# Editing a helical minibinder against an NTF2 family protein

A methionine near the end of the target's chain sits amid the aromatic side chains of our starting binder. The target is a nuclear transport factor 2 family protein from Erythrobacteraceae, and the binder is a helical design of 93 residues. Every structure and outcome here is a model's prediction, not a lab measurement.

Target sequence: MTDSGAQRDTLSLLHAVIGGKEPPGALAERIADDAVFHSPVMHTPQEGRDLVMQYLGAALQLFSAYDFCYVREIVDGREAMLEFTLTIEGTFVNGIDVISFDEAGNINDFKVFLRPLQGMQKVREKMMAQMARG

Starting binder: DEEEEEEEEIEAELEFAIFFLVYRVIQALKKLESGKANKEEEEKYSKKIPESLEKIKTLLEKMDSDNEERKELYELLYSVTEEFKEIQKKLKN

That methionine is the target's Met131, and the binder's first helix lies across it. A script chooses the edits, all in the binder. Each variant is built from and compared with the incumbent, the best design so far.

## 1. Y23S

Carrying Y23S, the binder is probably much weaker than the incumbent. Its Tyr23, on the first helix, rests against the target's Gln54, Ala58, Met131 and Gly134. With serine, the model cannot place the binder reliably. A small polar side chain presumably cannot span a gap that the ring bridges. Tyr23 stays.

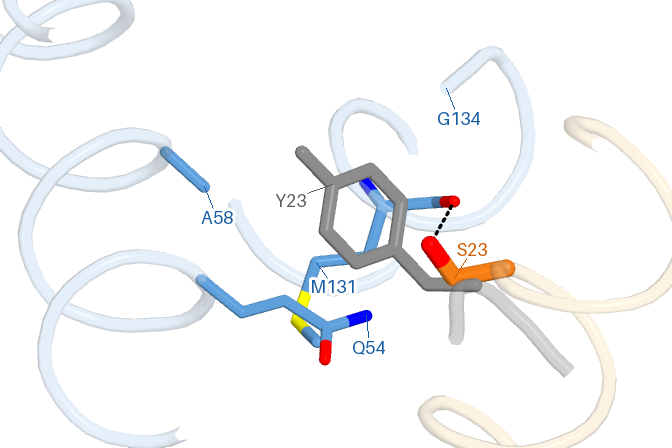
Y23S beside the target's Gln54, Ala58, Met131 and Gly134, with the old side chain gray, the new one orange and target residues blue. The close-ups each come from a single predicted structure, whose polar contacts are dashed; the description keeps to bonds found in a majority of the models.

## 2. A12E

With A12E, predicted affinity for the target rises. Ala12, on the first helix, only grazes the target's Arg124. Glutamate lies against that arginine and hydrogen-bonds to it through the binder's backbone. Meanwhile, contact with the target's Gln54 passes from the binder's Tyr23 to its Arg24. Extra reach and a complementary charge plausibly help, although no new salt bridge appears. This variant becomes the incumbent.

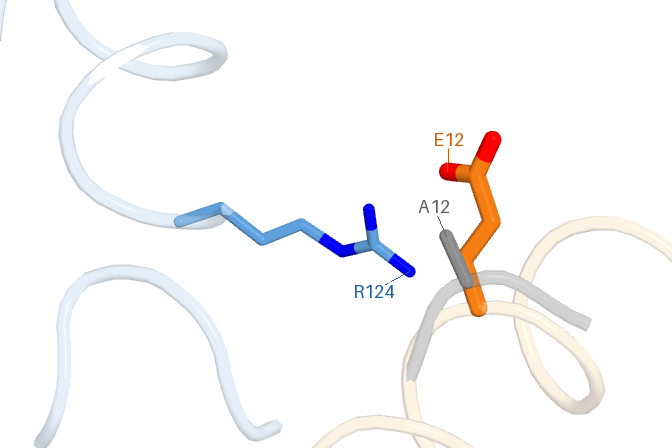
A12E next to the target's Arg124.

## 3. E42Q

There is reason to expect that E42Q makes binding neither stronger nor weaker. The binder's position 42, on its second helix, has no lasting contact with the target as either glutamate or glutamine, so the lost charge probably matters little. The edit is not kept.

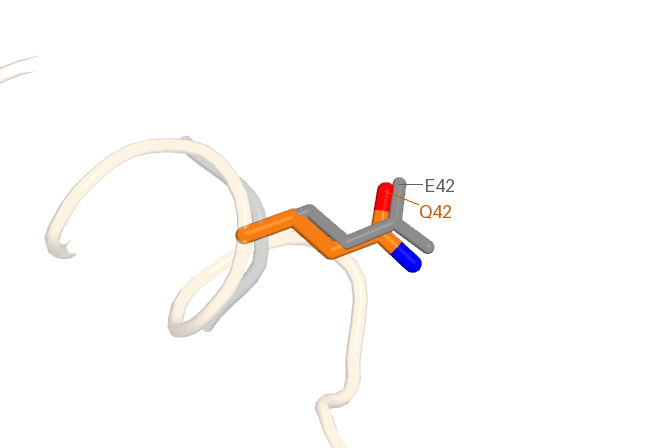
E42Q, with no target residue close enough to be drawn.

## 4. I26V

Next to the incumbent, the I26V variant is predicted to bind far worse. Ile26, on the first helix, leans on the target's terminal Gly134, which the shorter valine hardly reaches. The binder's Leu76 also loses the target's Ala132, though its Phe20 picks up the target's Met42. One carbon less may be enough to loosen this edge of the interface. Ile26 stays.

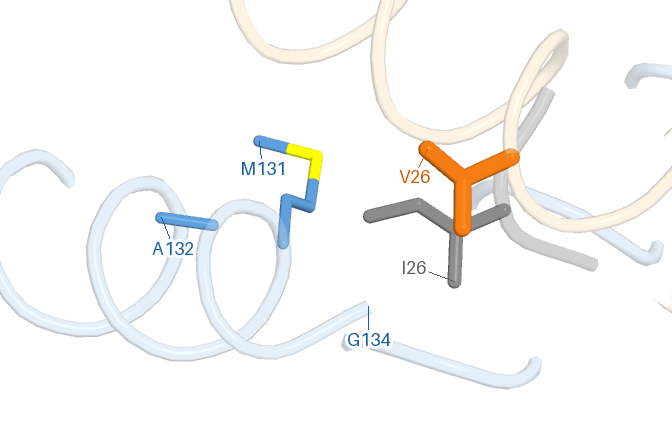
I26V near the target's Met131, Ala132 and Gly134.

## 5. E15F

Once E15F is introduced, the modelled interaction weakens sharply. Glu15, on the first helix, forms a salt bridge with the target's Arg124 and touches its Met128. Phenylalanine could suit a methionine, but it cannot pair with a positive charge, which may be why no dependable binding arrangement emerges. Glu15 stays.

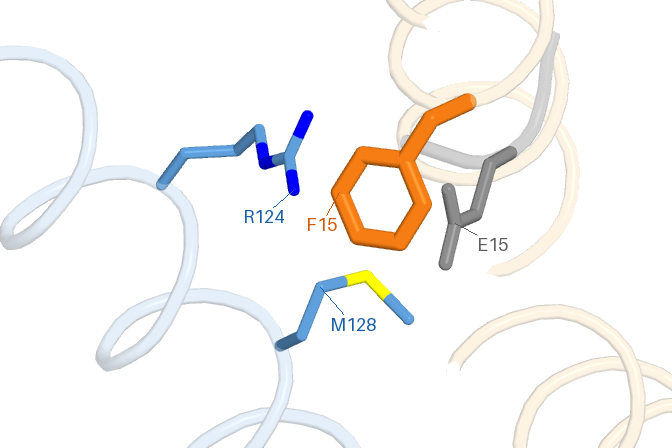
E15F beside the target's Arg124 and Met128.

## 6. F16V/F20S

Relative to the incumbent, F16V/F20S makes the predicted interaction much weaker. The two rings sit a turn apart on the first helix. Phe16 nestles among the target's Val41, Met42, Tyr55, Arg124, Met127, Met128 and Met131, while Phe20 meets its Gln46, Gln54, Tyr55 and Met131. With both shrunk, the binder's position becomes uncertain. Lost hydrophobic burial is the likely cause, but the two edits cannot be weighed separately. Neither is kept.

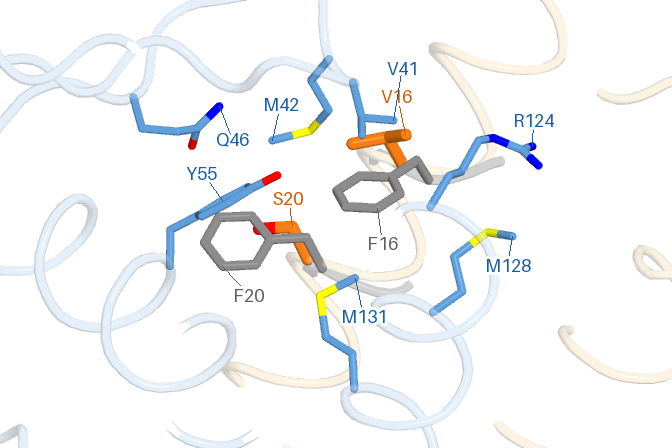
F16V/F20S laid onto the earlier design's pose, among the target's Val41, Met42, Gln46, Tyr55, Arg124, Met128 and Met131.

## 7. Y23R/R24N

Carrying Y23R/R24N, the binder probably holds the target far more weakly. In the incumbent, Tyr23 covers the target's Ala58, Met131 and Gly134, and neighboring Arg24 lies along its Leu51 and Gln54, hydrogen-bonding to the latter. The variant yields no trustworthy complex. Arginine at 23 brings charge to a largely nonpolar patch, and asparagine at 24 has less reach, so either could contribute. Both are dropped.

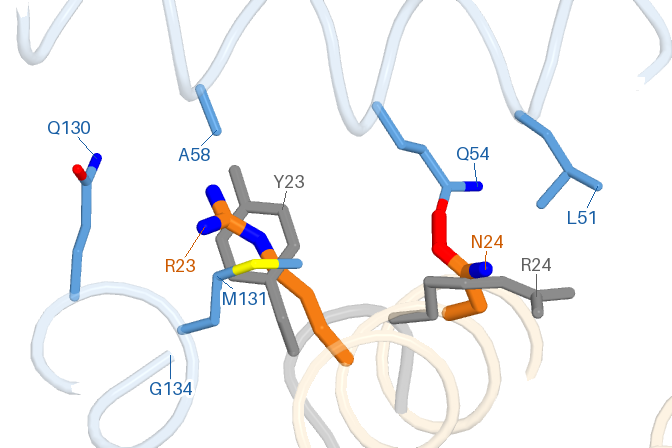
Y23R/R24N near the target's Leu51, Gln54, Ala58, Met131 and Gly134.

## 8. Y23I/R24Q

With Y23I/R24Q, computed affinity falls steeply. The same contacts are at stake, and again the model finds no convincing fit. Isoleucine keeps position 23 hydrophobic, hinting that the broad, flat ring matters too, though glutamine at 24 clouds that reading. The incumbent stands.

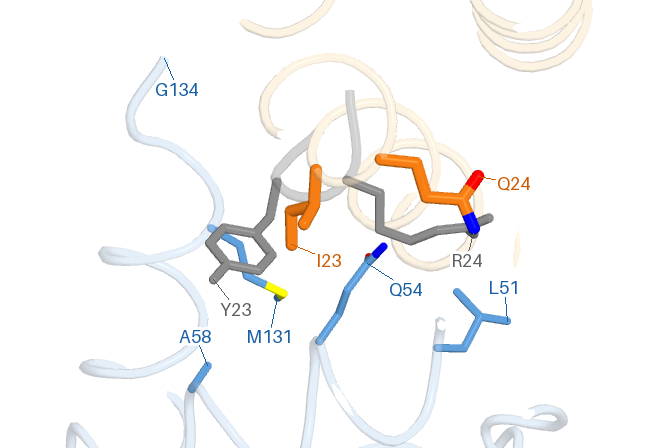
Y23I/R24Q against the target's Leu51, Gln54, Ala58, Met131 and Gly134.

## 9. E15Y/F20T

There is reason to expect that E15Y/F20T makes binding much weaker. Tyrosine removes the charge that pairs with the target's Arg124, and threonine removes the ring lying against its Tyr55 and Met131. Either loss might explain why the binder no longer docks convincingly. Neither edit is kept.

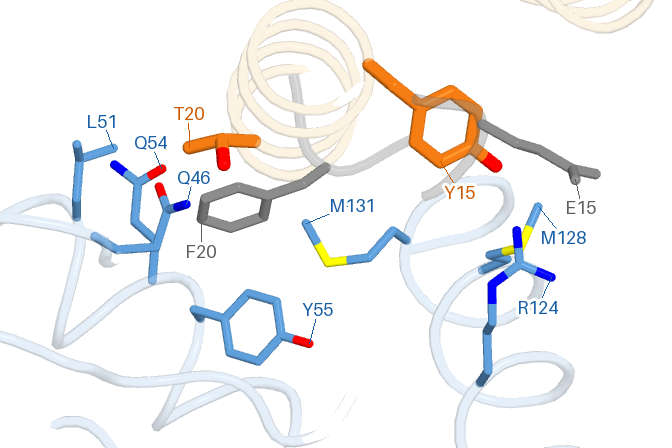
E15Y/F20T with the target's Gln46, Gln54, Tyr55, Arg124, Met128 and Met131.

## 10. F16M/Q27I

Next to the incumbent, the F16M/Q27I variant is expected to bind far worse. Methionine is hydrophobic, but it is a slimmer, floppier filling for the target's methionine-rich pocket than Phe16. Farther along the same helix, isoleucine cannot make Gln27's hydrogen bond to the backbone of the target's Gly134. The resulting complex is too uncertain to tell which matters more. Both are dropped.

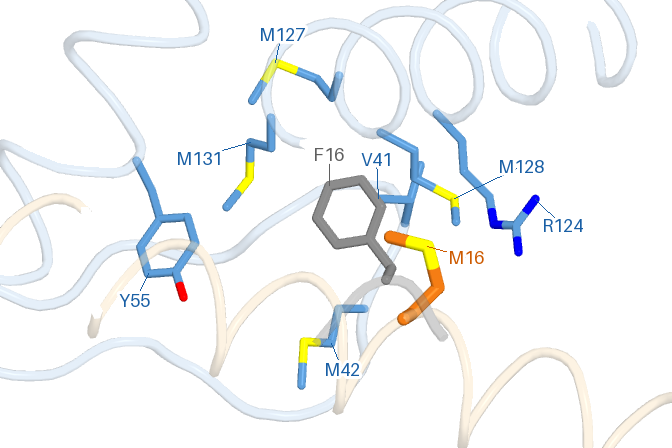
F16M among the target's Val41, Met42, Tyr55, Arg124, Met127, Met128 and Met131.

## 11. E15Q/Y23R

Once E15Q/Y23R is introduced, the predicted interaction weakens greatly. Glutamine keeps Glu15's shape but lacks the charge to pair with the target's Arg124, while arginine replaces the ring over its Met131. No reliable placement remains. Other edits at each position already fare badly alone, so both are suspects. The incumbent stands.

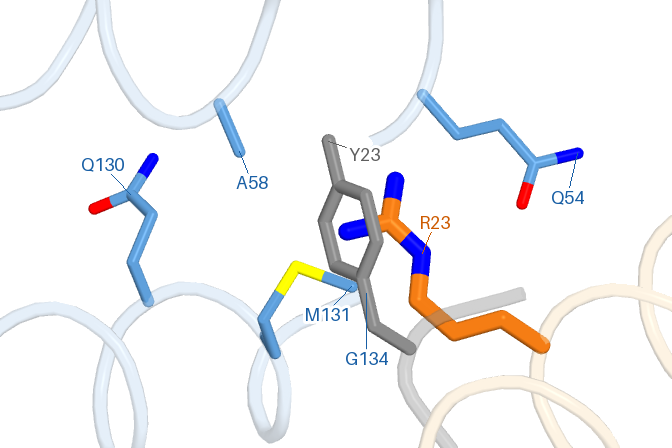
Y23R beside the target's Gln54, Ala58, Met131 and Gly134.

## 12. E12K

Relative to the incumbent, E12K makes the modelled interaction far weaker. Glu12 lies against the target's Arg124 and hydrogen-bonds to it through the backbone; with lysine, the binder finds no clear resting place. Lysine has ample length, so repulsion between positive charges is the natural inference. That fits the predicted order here: glutamate, then alanine, then lysine. Glu12 stays.

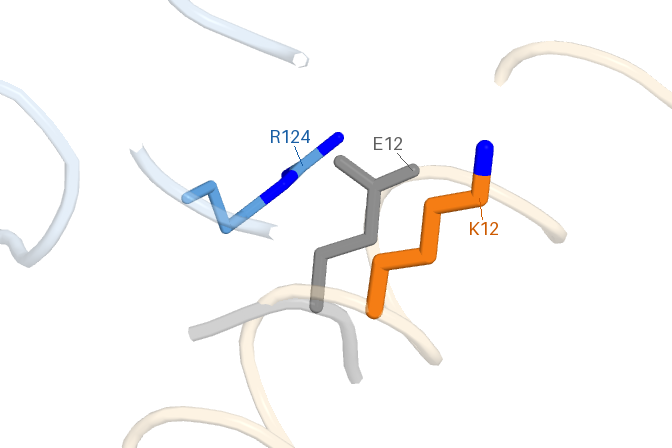
E12K next to the target's Arg124.

## 13. F20L/R24I

Carrying F20L/R24I, the binder is probably much weaker than the incumbent. Leu20 retains the target's Gln46, Tyr55 and Met131, and Ile24 retains its Leu51, but both lose Gln54. Elsewhere, the binder's Tyr23, Ile26 and Leu76 let go of the target's Ala58, Gly134 and Ala132, respectively. The binder's Gln27 now reaches Gln54, and its Lys44 forms a salt bridge with the target's Asp50, but these gains apparently cannot offset the looser packing. The pair is dropped.

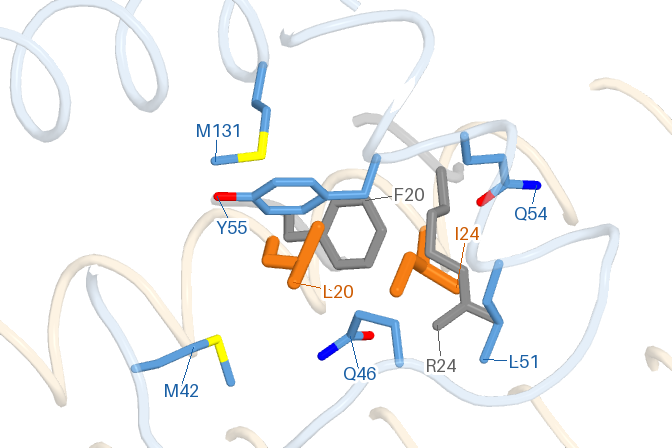
F20L/R24I near the target's Met42, Gln46, Leu51, Gln54, Tyr55 and Met131.

## 14. R24I/M63L

With R24I/M63L, predicted affinity rises. Ile24 gives up arginine's hydrogen bond but still touches the target's Leu51 and Gln54, and a nonpolar side chain is a reasonable partner for leucine. The binder's Phe20 gains the target's Met42, and its Tyr23 regains Gln54. Position 63, in a binder loop, has no persistent target contact before or after, though it could act through the fold.

Neither edit is isolated. Still, since R24I appears in both this variant and the previous one, F20L looks the likelier source of that earlier drop. R24I/M63L becomes the incumbent.

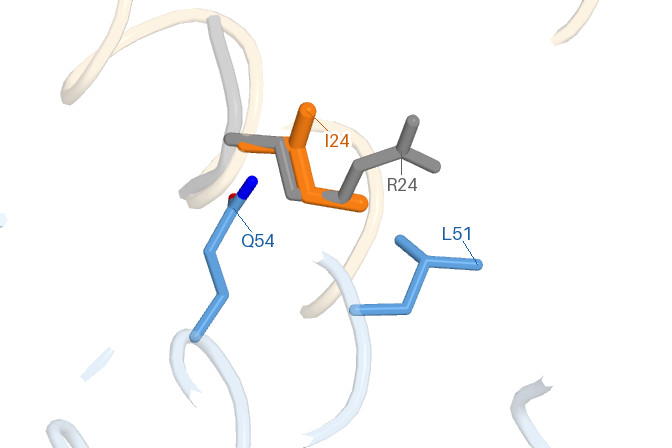
R24I against the target's Leu51 and Gln54.

## 15. S52N/E69Y

There is reason to expect that S52N/E69Y makes binding stronger. Glu69, on the third helix, has no regular partner on the target, whereas tyrosine settles against the target's Met128. Position 52, on the second helix, stays out of contact, and the binder's Gln27 loses its hydrogen bond to the target's Gly134. Aromatic rings pair well with methionine, so Tyr69 is a plausible explanation, but it is not tested alone. Both edits join the incumbent.

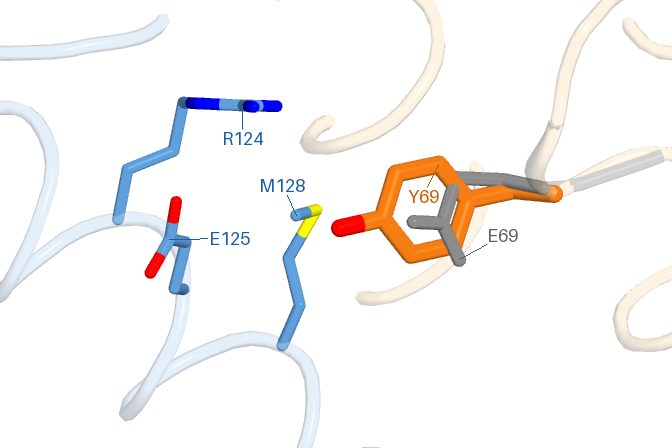
E69Y near the target's Arg124, Glu125 and Met128.

## 16. I26H/E72Q

Next to the incumbent, the I26H/E72Q variant is predicted to bind about equally well. Histidine preserves Ile26's contact with the target's Gly134, and the binder's Gln27 recovers its hydrogen bond there. Position 72, on the third helix, only brushes the target's Ala132 either way. Given the valine result, reach may matter more at 26 than exact chemistry. The incumbent stands.

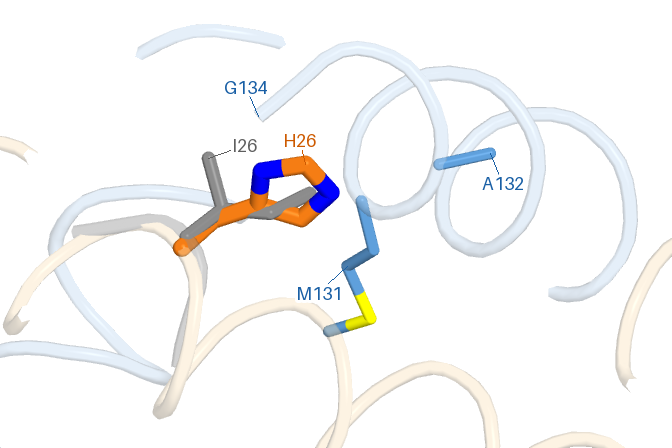
I26H beside the target's Met131, Ala132 and Gly134.

## 17. I26H/R70K

Once I26H/R70K is introduced, the modelled interaction persists essentially unaltered. His26 again meets the target's Gly134 and here adds a hydrogen bond to the backbone of its Ala132. Position 70, on the third helix, makes no stable target contact as arginine or lysine. The contacts do not explain why the added bond brings no gain. Neither edit is kept.

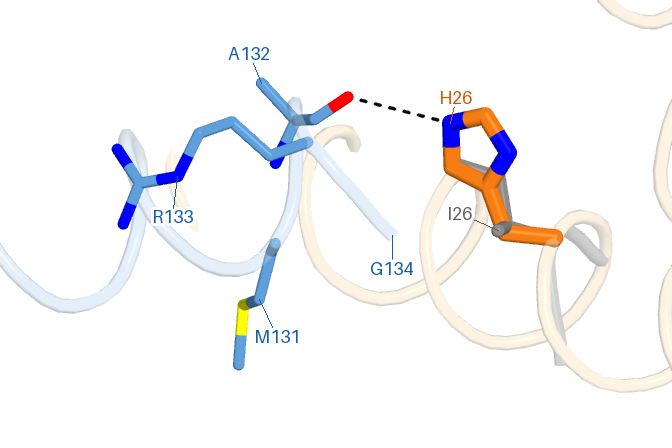
I26H with the target's Met131, Ala132, Arg133 and Gly134.

## What this target wants

The best design is variant 15, which carries A12E/R24I/S52N/M63L/E69Y. It is predicted to bind far better than the start, with a confidently modelled interface.

Final binder: DEEEEEEEEIEEELEFAIFFLVYIVIQALKKLESGKANKEEEEKYSKKIPENLEKIKTLLEKLDSDNEYRKELYELLYSVTEEFKEIQKKLKN

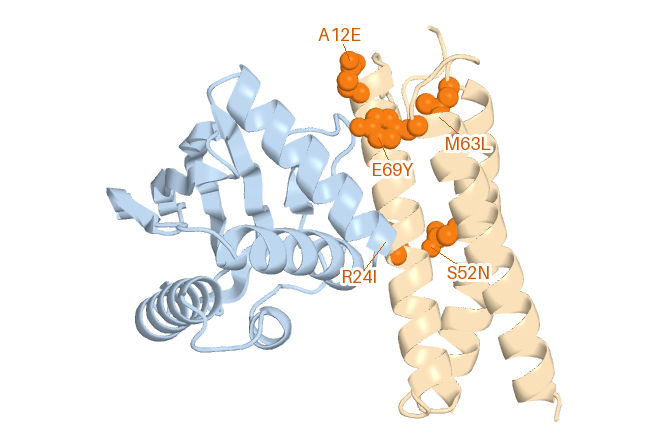
The final complex, with the target pale blue, the binder pale orange and side chains that differ from the start as orange spheres.

The predictions favor an aromatic stripe along the binder's first helix. Phe16 fills the target's methionine-rich pocket, Phe20 covers its Tyr55 and Met131, and Tyr23 spans from its Ala58 to Gly134. Every variant that replaces one of these rings fares much worse, though only Tyr23 is changed alone. The binder's Phe19, never edited, extends the stripe over the target's Met128, Met131 and Ala132.

Beside the target's Arg124, the predictions favor glutamate at binder positions 12 and 15. Around the edges, they favor enough reach at 26 to meet the target's Gly134, from isoleucine or histidine. They also favor Ile24 against the target's Leu51 and Tyr69 against its Met128, each accepted alongside a second edit. The final model adds untested polar anchors: the binder's Glu8 with the target's His43 and Thr44, its Lys30 with Gly134, and its Lys44 with Asp50.

The changes to avoid, on these predictions, are trading away the rings, putting positive charge at 12, removing the acid at 15 and shortening 26. Extra hydrogen bonds and salt bridges bring no assured gain, and seem a poor exchange for close packing over the target's methionines.